Mutating a nanobody against an ester cyclase

The target was an ester cyclase from the Terrabacteria group, or possibly one domain of it.

Target sequence: MGTDIALRFYDVYNRQDVGLLDELLAADYVGEVNGTKIVGAAAAKEFIGAFLAGFPDVQYTVHDVVAQADKVVARWTATATHQGSFAGIEPTGKDVTMLGITIFQVAEGKIRGLWNNWDLFGLLQQLRSS

Starting nanobody, numbered sequentially along the chain: QVQLVESGGGLVQAGGSLRLSCAASGSISIDNVMGWYRQAPGKQRELVAAINNVGRTLYADSVKGRFTISRDNAKNTVYLQMNSLKPGDTAVYYCNLVALRGALFKNYWGQGTQVTVSS

A model of the two together, with the target as the first chain:
């Protein structure tokens, strides 16, 4: 079972180490974030790297883990300060909290895929509120 | 490339109504946020209203109860119904879209449409 492999995924964020994805992701990796596919390690690095550019102090906390067969489910929160450009929004200095759930598919000691549902609207609301 | 085309601005008397619309062309991700901002002379651009693909909405306090944002997902079009307009609503109104394009979130702006509320 790949619980340890799935949880190491959050070290990519917590340690700002996008290169770790080369170790963690399968060659045929496909991630799906809110219904949009991010195919391959290069795209995953670009996606996470852009997030870290906006939120370089982000810290993920995993609250629940449920695992069965080849699936690992993590319920998490993430806290950060908006210190760089994100989605074309210039840094606001605001502290934000993000909520999400990710389902990982683990095969042969690697993450073959994931489905991440997280509250993009809620993040944007925190950045744009006065 | 995504393009936003706004319409519906104009001159209206205080107490009147206008309906703005904005159509997004091009391929956009399912999880996106469309909205309206406004900018009066000498002021910073401010959020008016936003809506996501499943109808979750946010309004600025100054317009809550008077303005209604809605969208037609089949047409990738967002609408702003503006009722009980006040002179303080006079501004250029900009359509906005935040969407994932490739691996990056992009923030798109329309060219703006003028709304002028006369006393």
């Amino acid at each position: 079972m790949g619980t340890d492999i799935a949880l190491r995924f959050y070290d990519v964020y917590n340690r700002q180490d996008v290169g770790l994805l080369d170790e963690l992701l399968a060659a045929d990796y496909v991630g799906e974030v809110n219904g949009t596919k991010i195919v391959g390690a290069a795209a995953a690095k670009e996606f996470i790297g852009a997030f870290l550019a906006g939120f370089p102090d982000v810290q993920y906390t995993v609250h629940d883990v449920v695992a069965q067969a080849d699936k690992v489910v993590a319920r998490w929160t993430a806290t950060a300060t908006h210190q760089g450009s994100f989605a074309g929004i210039e840094p606001t200095g605001k502290d934000v909290t993000m909520l999400g759930i990710t389902i990982f598919q683990v095969a042969e000691g690697k993450i073959r895929g994931l489905w991440n549902n997280w509250d993009l609207f809620g993040l944007l609301q925190q950045l744009r509120s006065s | 490339q995504v393009q936003l085309v706004e319409s519906g601005g104009g001159l209206v008397q205080a107490g009147g109504s206008l309906r703005l619309s904005c159509a997004a062309s091009g391929s956009i991700s399912i999880d996106n946020v469309m909205g309206w901002y406004r900018q009066a002379p000498g002021k910073q651009r401010e959020l008016v209203a936003a809506i996501n693909n499943v109808g979750r909405t946010l309004y600025a306090d100054s317009v809550k109860g008077r303005f209604t944002i809605s969208r037609d997902n089949a047409k990738n079009t967002v609408y702003l119904q503006m009722n009980s307009l006040k002179p303080g609503d006079t501004a250029v109104y900009y359509c906005n879209l935040v969407a994932l394009r490739g691996a990056l979130f992009k923030n798109y702006w329309g060219q703006g449409t003028q709304v002028t509320v006369s006393s």

All structures and binding effects here were computed, and only experiments could confirm them.

1. The first candidate carried N107Y in the binder's CDR3, where Asn107 hydrogen-bonded to the backbone of target Ala87. Scoring suggested much poorer binding, so the starting design remained the incumbent, or best design so far. The tyrosine touched target Ile89 but lost the hydrogen bond. Its bulk may have kept CDR3 from lying close to this target loop.

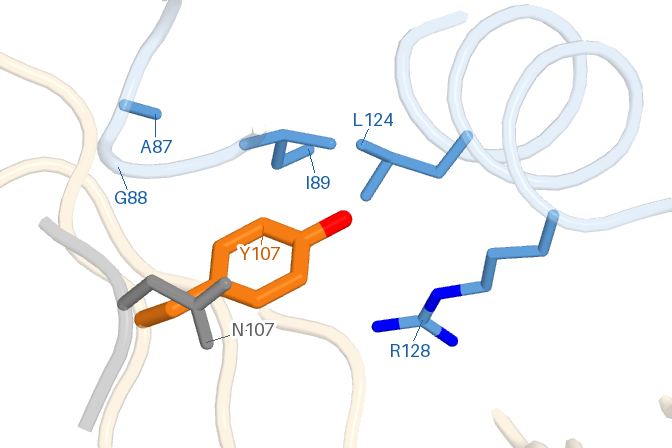
N107Y is shown near target Ala87, Gly88 and Ile89, with the old side chain gray, the new one orange and target residues blue. The close-ups each come from a single predicted structure, whose polar contacts are dashed; the text counts only contacts that most of the models share.

2. L100V shortened a CDR3 leucine that lay against target Thr36 and Phe47. Predicted engagement faded sharply, and the mutation was dropped. Valine reached only Thr36, and binder Ala103 lost touch with target Glu46 and Phe47. Leucine's shape probably helped to seat this stretch of the loop.

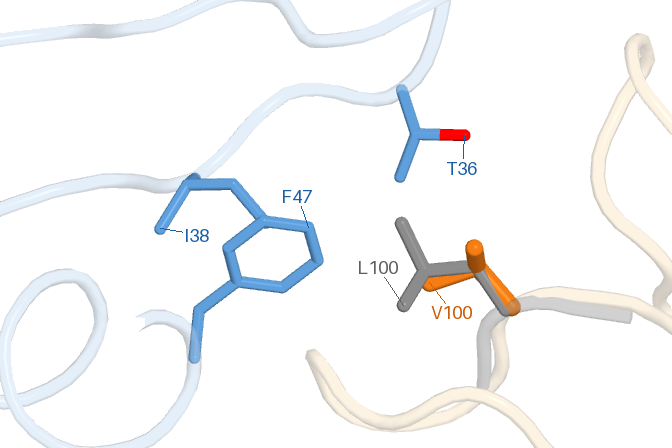
L100V is shown with target Thr36, Ile38 and Phe47.

3. N52V replaced a CDR2 residue touching target Phe121, while L104F replaced a CDR3 residue touching target Glu46. If tested, the pair would be expected to finish far behind the incumbent, which was retained. The model could not place this binder reliably, so contacts offered no explanation, and neither mutation could be singled out.

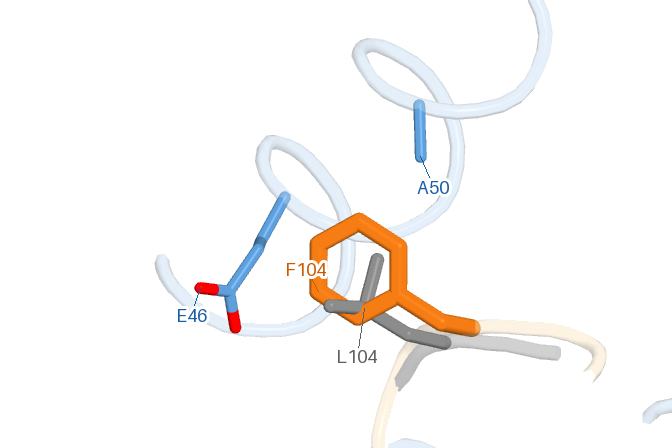
L104F is shown with target Glu46 and Ala50.

4. F105Y added a hydroxyl to the CDR3 ring nestled among target Phe47, Phe86, Ala87, Trp118 and Leu120. By the model's reckoning this candidate was a stronger binder, and it became the incumbent. Tyrosine kept all those contacts and added a hydrogen bond to Trp118. The likely advantage was a ring that still filled the hydrophobic pocket while supplying a polar partner.

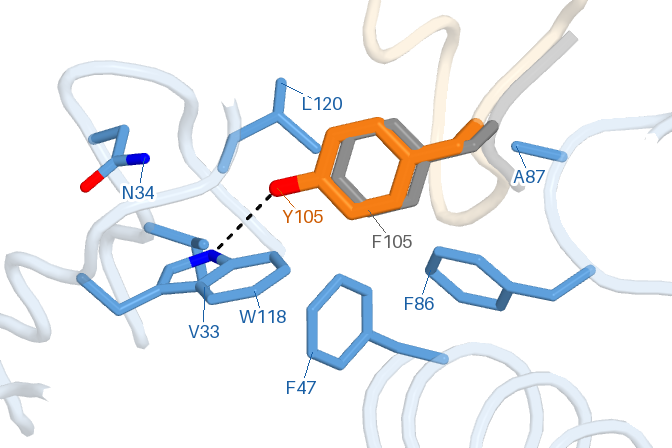
F105Y is shown among target Phe47, Phe86, Ala87, Trp118 and Leu120.

5. V33L enlarged a CDR1 residue touching target Phe121 and Leu124, and Y105S removed the ring from the pocket around target Trp118. Predicted binding went down steeply, and both mutations were discarded. No dependable binding arrangement emerged. Serine was plausibly too small for the pocket, although V33L may also have contributed.

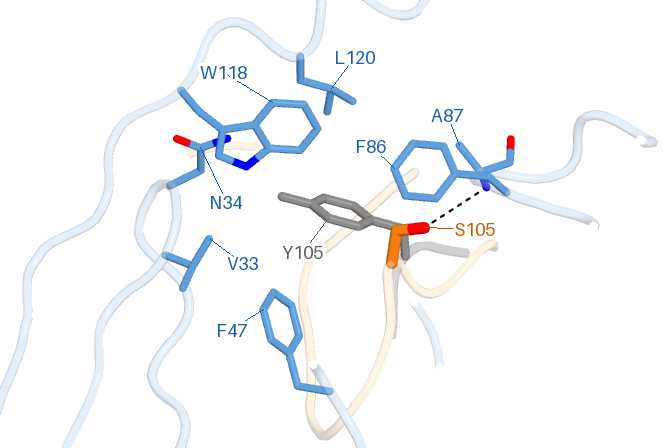
Y105S is shown with target Phe47, Phe86, Trp118 and Leu120.

6. L58I altered the branching of a CDR2 side chain resting on target Phe121 and Gln125. In a word, the predicted effect was neutral, and Leu58 stayed. Isoleucine touched the same residues, suggesting that this part of the target helix did not demand an exact shape.

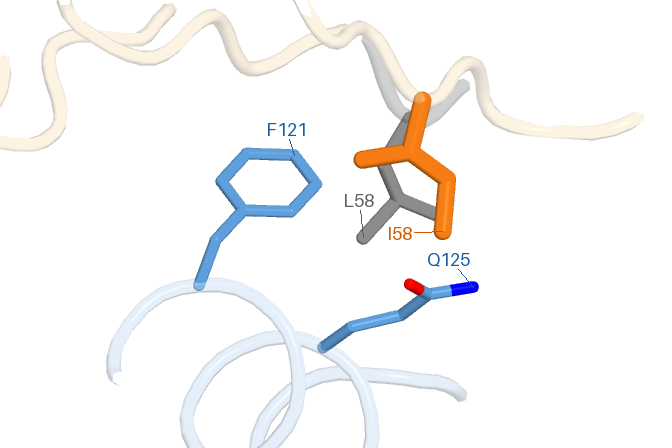
L58I is shown with target Phe121 and Gln125.

7. N52V was paired with L104V, changing the binder residues that touched target Phe121 and Glu46, respectively. Scoring suggested far poorer binding, and the incumbent stood. Val52 still met Phe121, and Val104 touched Glu46 and target Ala50. Binder Ser29 gained contact with target Thr36, as did the backbones of binder Ile30 and Asp31 through hydrogen bonds. These gains did not explain the decline. Both candidates containing N52V fared badly, but both also changed Leu104.

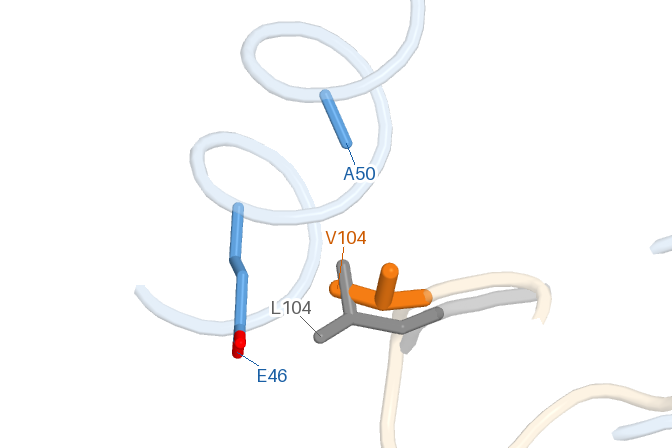
L104V is shown with target Glu46 and Ala50.

8. L100F and G102R enlarged two CDR3 residues. In the incumbent, Leu100 touched target Val33, Thr36 and Phe47, while Gly102 only grazed target Thr36 and Ile38. Modelled engagement weakened greatly, and neither mutation was kept. Phe100 traded target Val33 for Ile38, and Arg102 merely brushed target Glu46. Binder Ala103 lost target Ala43 and Phe47, and binder Leu104 lost Glu46. The added bulk of either mutation may have pushed the loop off this helix.

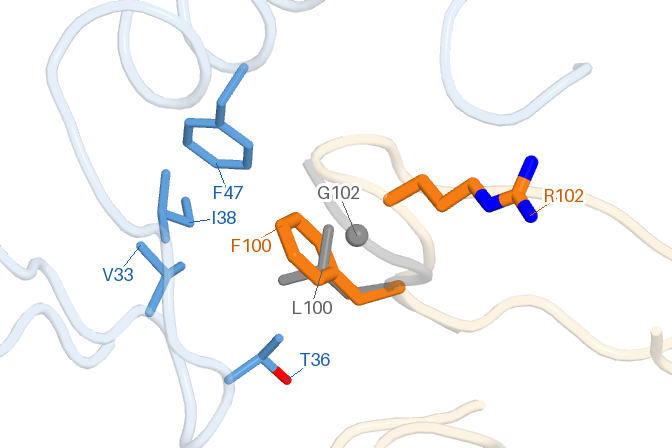
L100F and G102R are shown with target Val33, Thr36, Ile38 and Phe47.

9. L58E put an acid where binder Leu58 touched target Phe121 and Gln125, and N107G removed the side chain of the residue hydrogen-bonded to target Ala87. The candidate was predicted to come out ahead, and it became the incumbent with F105Y retained. Glu58 kept the leucine's contacts and formed a salt bridge with target Arg128, though binder Tyr37 no longer packed against that arginine. Gly107 made a backbone-to-backbone hydrogen bond with Ala87. Charge pairing, a closer backbone fit or both could have accounted for the gain.

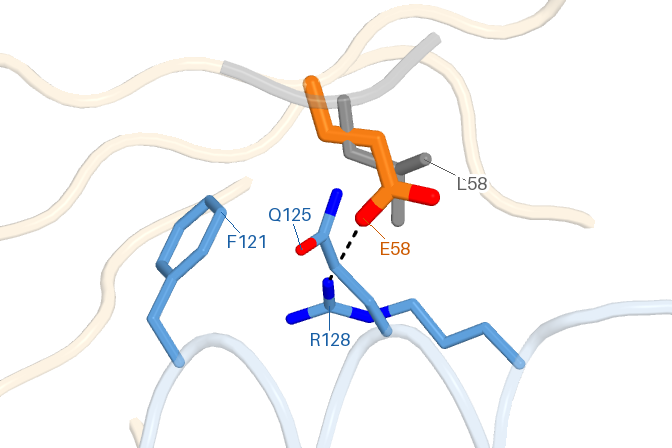
L58E is shown with target Phe121, Gln125 and Arg128.

10. A99G removed a methyl group from a CDR3 residue with no consistent target contact. By the model's reckoning the candidate bound about as well as the incumbent, so Ala99 remained. Glycine made no lasting contact either, and any added loop flexibility apparently mattered little.

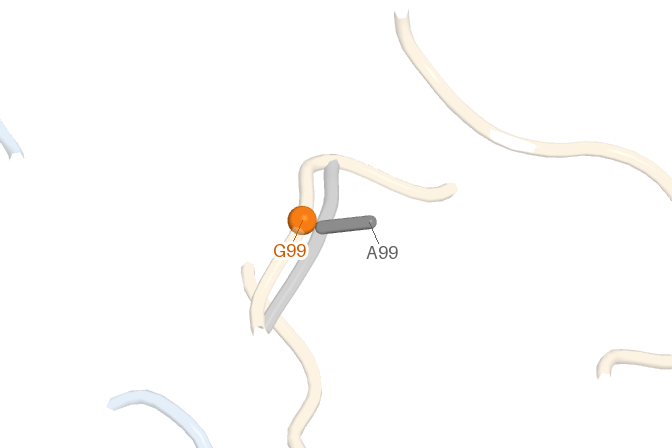
A99G is shown with no target residue near enough to be drawn.

11. D31T replaced the CDR1 aspartate that touched and hydrogen-bonded to target Asn34, while L100Y replaced the leucine against target Thr36 and Phe47. Computed binding fell substantially, and the pair was rejected. Thr31 hydrogen-bonded to the backbone of Asn34, and Tyr100 kept the leucine's partners. Binder Val98 and Leu104 gained target Ala87 and Ala50, respectively, but Leu104 left target Glu46, and binder Ala103 left target Ala43 and Phe47. These losses echoed candidate 8, suggesting that a ring at position 100 displaced the loop, although D31T was not tested alone.

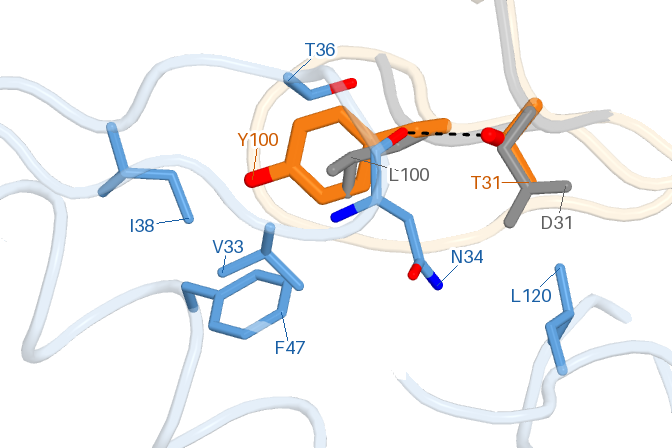
L100Y and D31T are shown with target Asn34, Thr36 and Phe47.

12. E58F replaced the binder glutamate paired with target Arg128, and Y105F removed the hydroxyl bonded to target Trp118. The prediction, in a word, was worse, and the incumbent held. Both phenylalanines preserved the packing, but the salt bridge and hydrogen bond disappeared. Binder Tyr37 and Asn96 regained contacts with Arg128, while binder Arg56 lost a hydrogen bond to target Gln125 and binder Ala103 lost target Ala43. Candidate 4 suggested that the missing hydroxyl explained at least part of the decline.

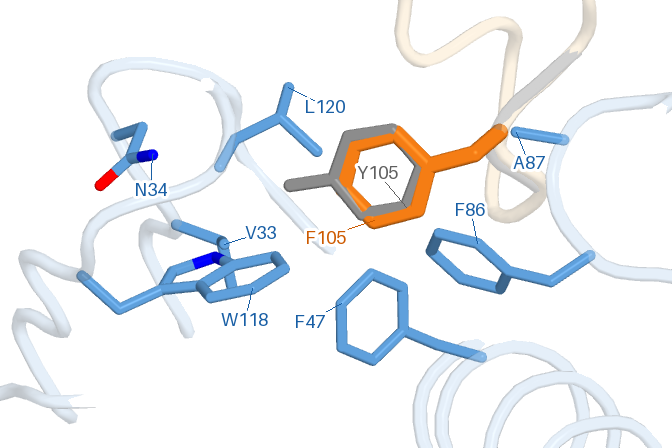
Y105F is shown with target Phe47, Phe86, Trp118 and Leu120.

13. I51L changed a CDR2 residue that only skimmed target Phe121. Scoring suggested essentially unchanged binding, and Ile51 was kept. Leucine made equally slight contact, so this position probably contributed little directly to the interface.

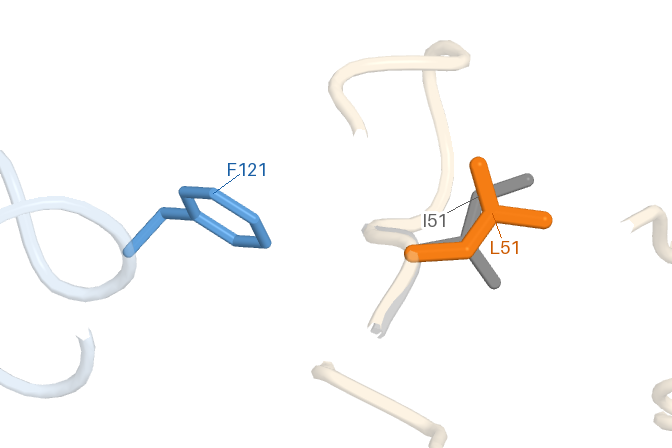
I51L is shown with target Phe121.

14. D31L replaced the binder aspartate bonded to target Asn34, and Y105N replaced the tyrosine in the target's hydrophobic pocket. Predicted engagement faded markedly, and both were set aside. Leu31 touched Asn34 without a hydrogen bond, while Asn105 retained only target Phe86 and Ala87. Binder Val33 and Val98 gained target Leu120, and binder Leu100 gained target Val33, but binder Ala103 and Leu104 lost target Ala43 and Glu46, respectively. An underfilled pocket was a likely cause, possibly compounded by the lost bond to Asn34.

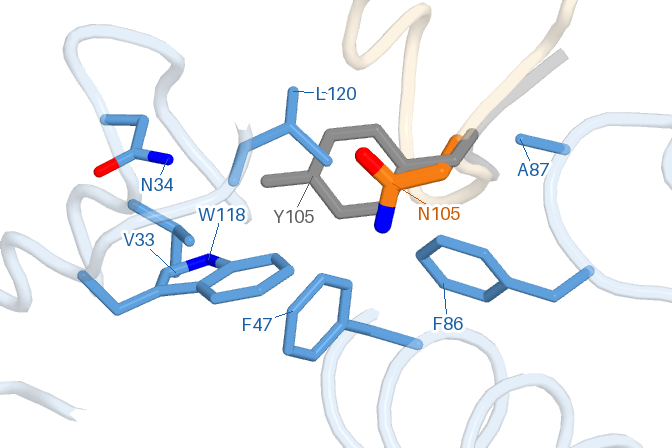
Y105N is shown with target Phe47, Phe86, Ala87 and Trp118.

15. Y105K alone replaced the binder ring that lay among target Phe47, Phe86, Ala87, Trp118 and Leu120. If tested, this candidate would be expected to fall far behind the incumbent, which stayed in place. Lysine left the pocket, touching target Ala50 and keeping a link to Ala87 through a backbone hydrogen bond. Other contacts shifted as well: binder Ala103 lost target Ala43 and Glu46, and binder Ala50 lost target Phe121. A flexible, charged chain probably could not replace a ring in such nonpolar surroundings.

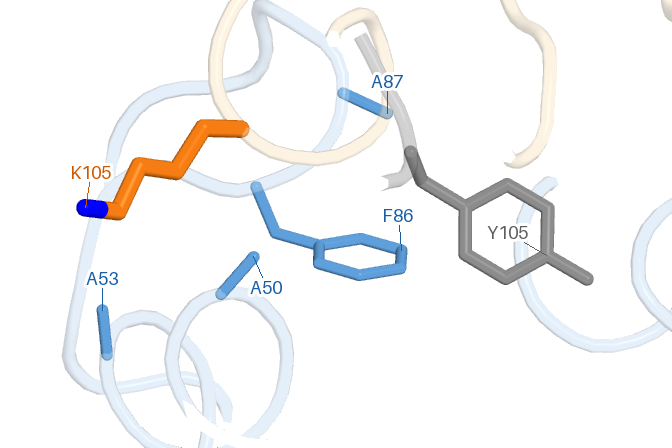
Y105K is shown with target Ala50, Ala53, Phe86 and Ala87, with the old binder overlaid on the new pose.

The best design overall was candidate 9, which carried L58E, F105Y and N107G. It was predicted to bind far better than the starting nanobody, and its interface was modelled with confidence.

Final sequence: QVQLVESGGGLVQAGGSLRLSCAASGSISIDNVMGWYRQAPGKQRELVAAINNVGRTEYADSVKGRFTISRDNAKNTVYLQMNSLKPGDTAVYYCNLVALRGALYKGYWGQGTQVTVSS

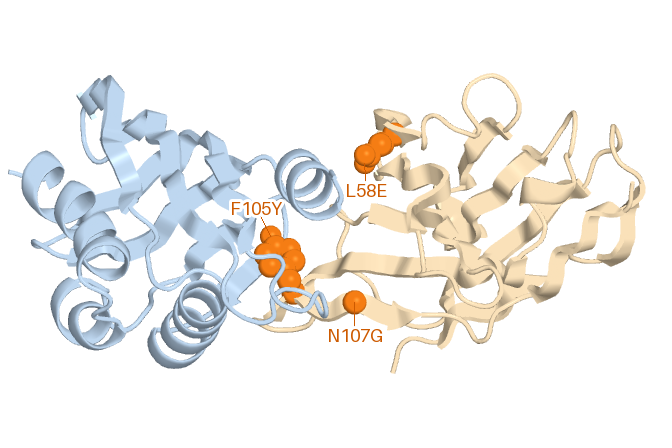
The final complex is shown with the target pale blue, the binder pale orange and the side chains that differ from the start as orange spheres.

Above all, the predictions favored an aromatic ring at binder position 105, filling the pocket of target Phe47, Phe86, Ala87, Trp118 and Leu120. Tyrosine, which also hydrogen-bonded to Trp118, did best, whereas candidates with small polar or charged residues there fared poorly. Leucine was preferred at binder position 100, since every substitution tried coincided with binder Ala103 losing target Phe47. Glutamate at binder position 58, facing target Arg128, and glycine at 107, against the backbone of target Ala87, were favored as a pair.

The predictions also supported keeping binder Asp31 at target Asn34, binder Val33 and Asn52 at target Phe121, and binder Leu104 at target Glu46, although these were only ever changed alongside other mutations. Conservative changes at binder positions 51 and 99 made little difference. The changes to avoid were removing the ring at 105, adding bulk at 107, and making the side chain at 100 shorter or aromatic.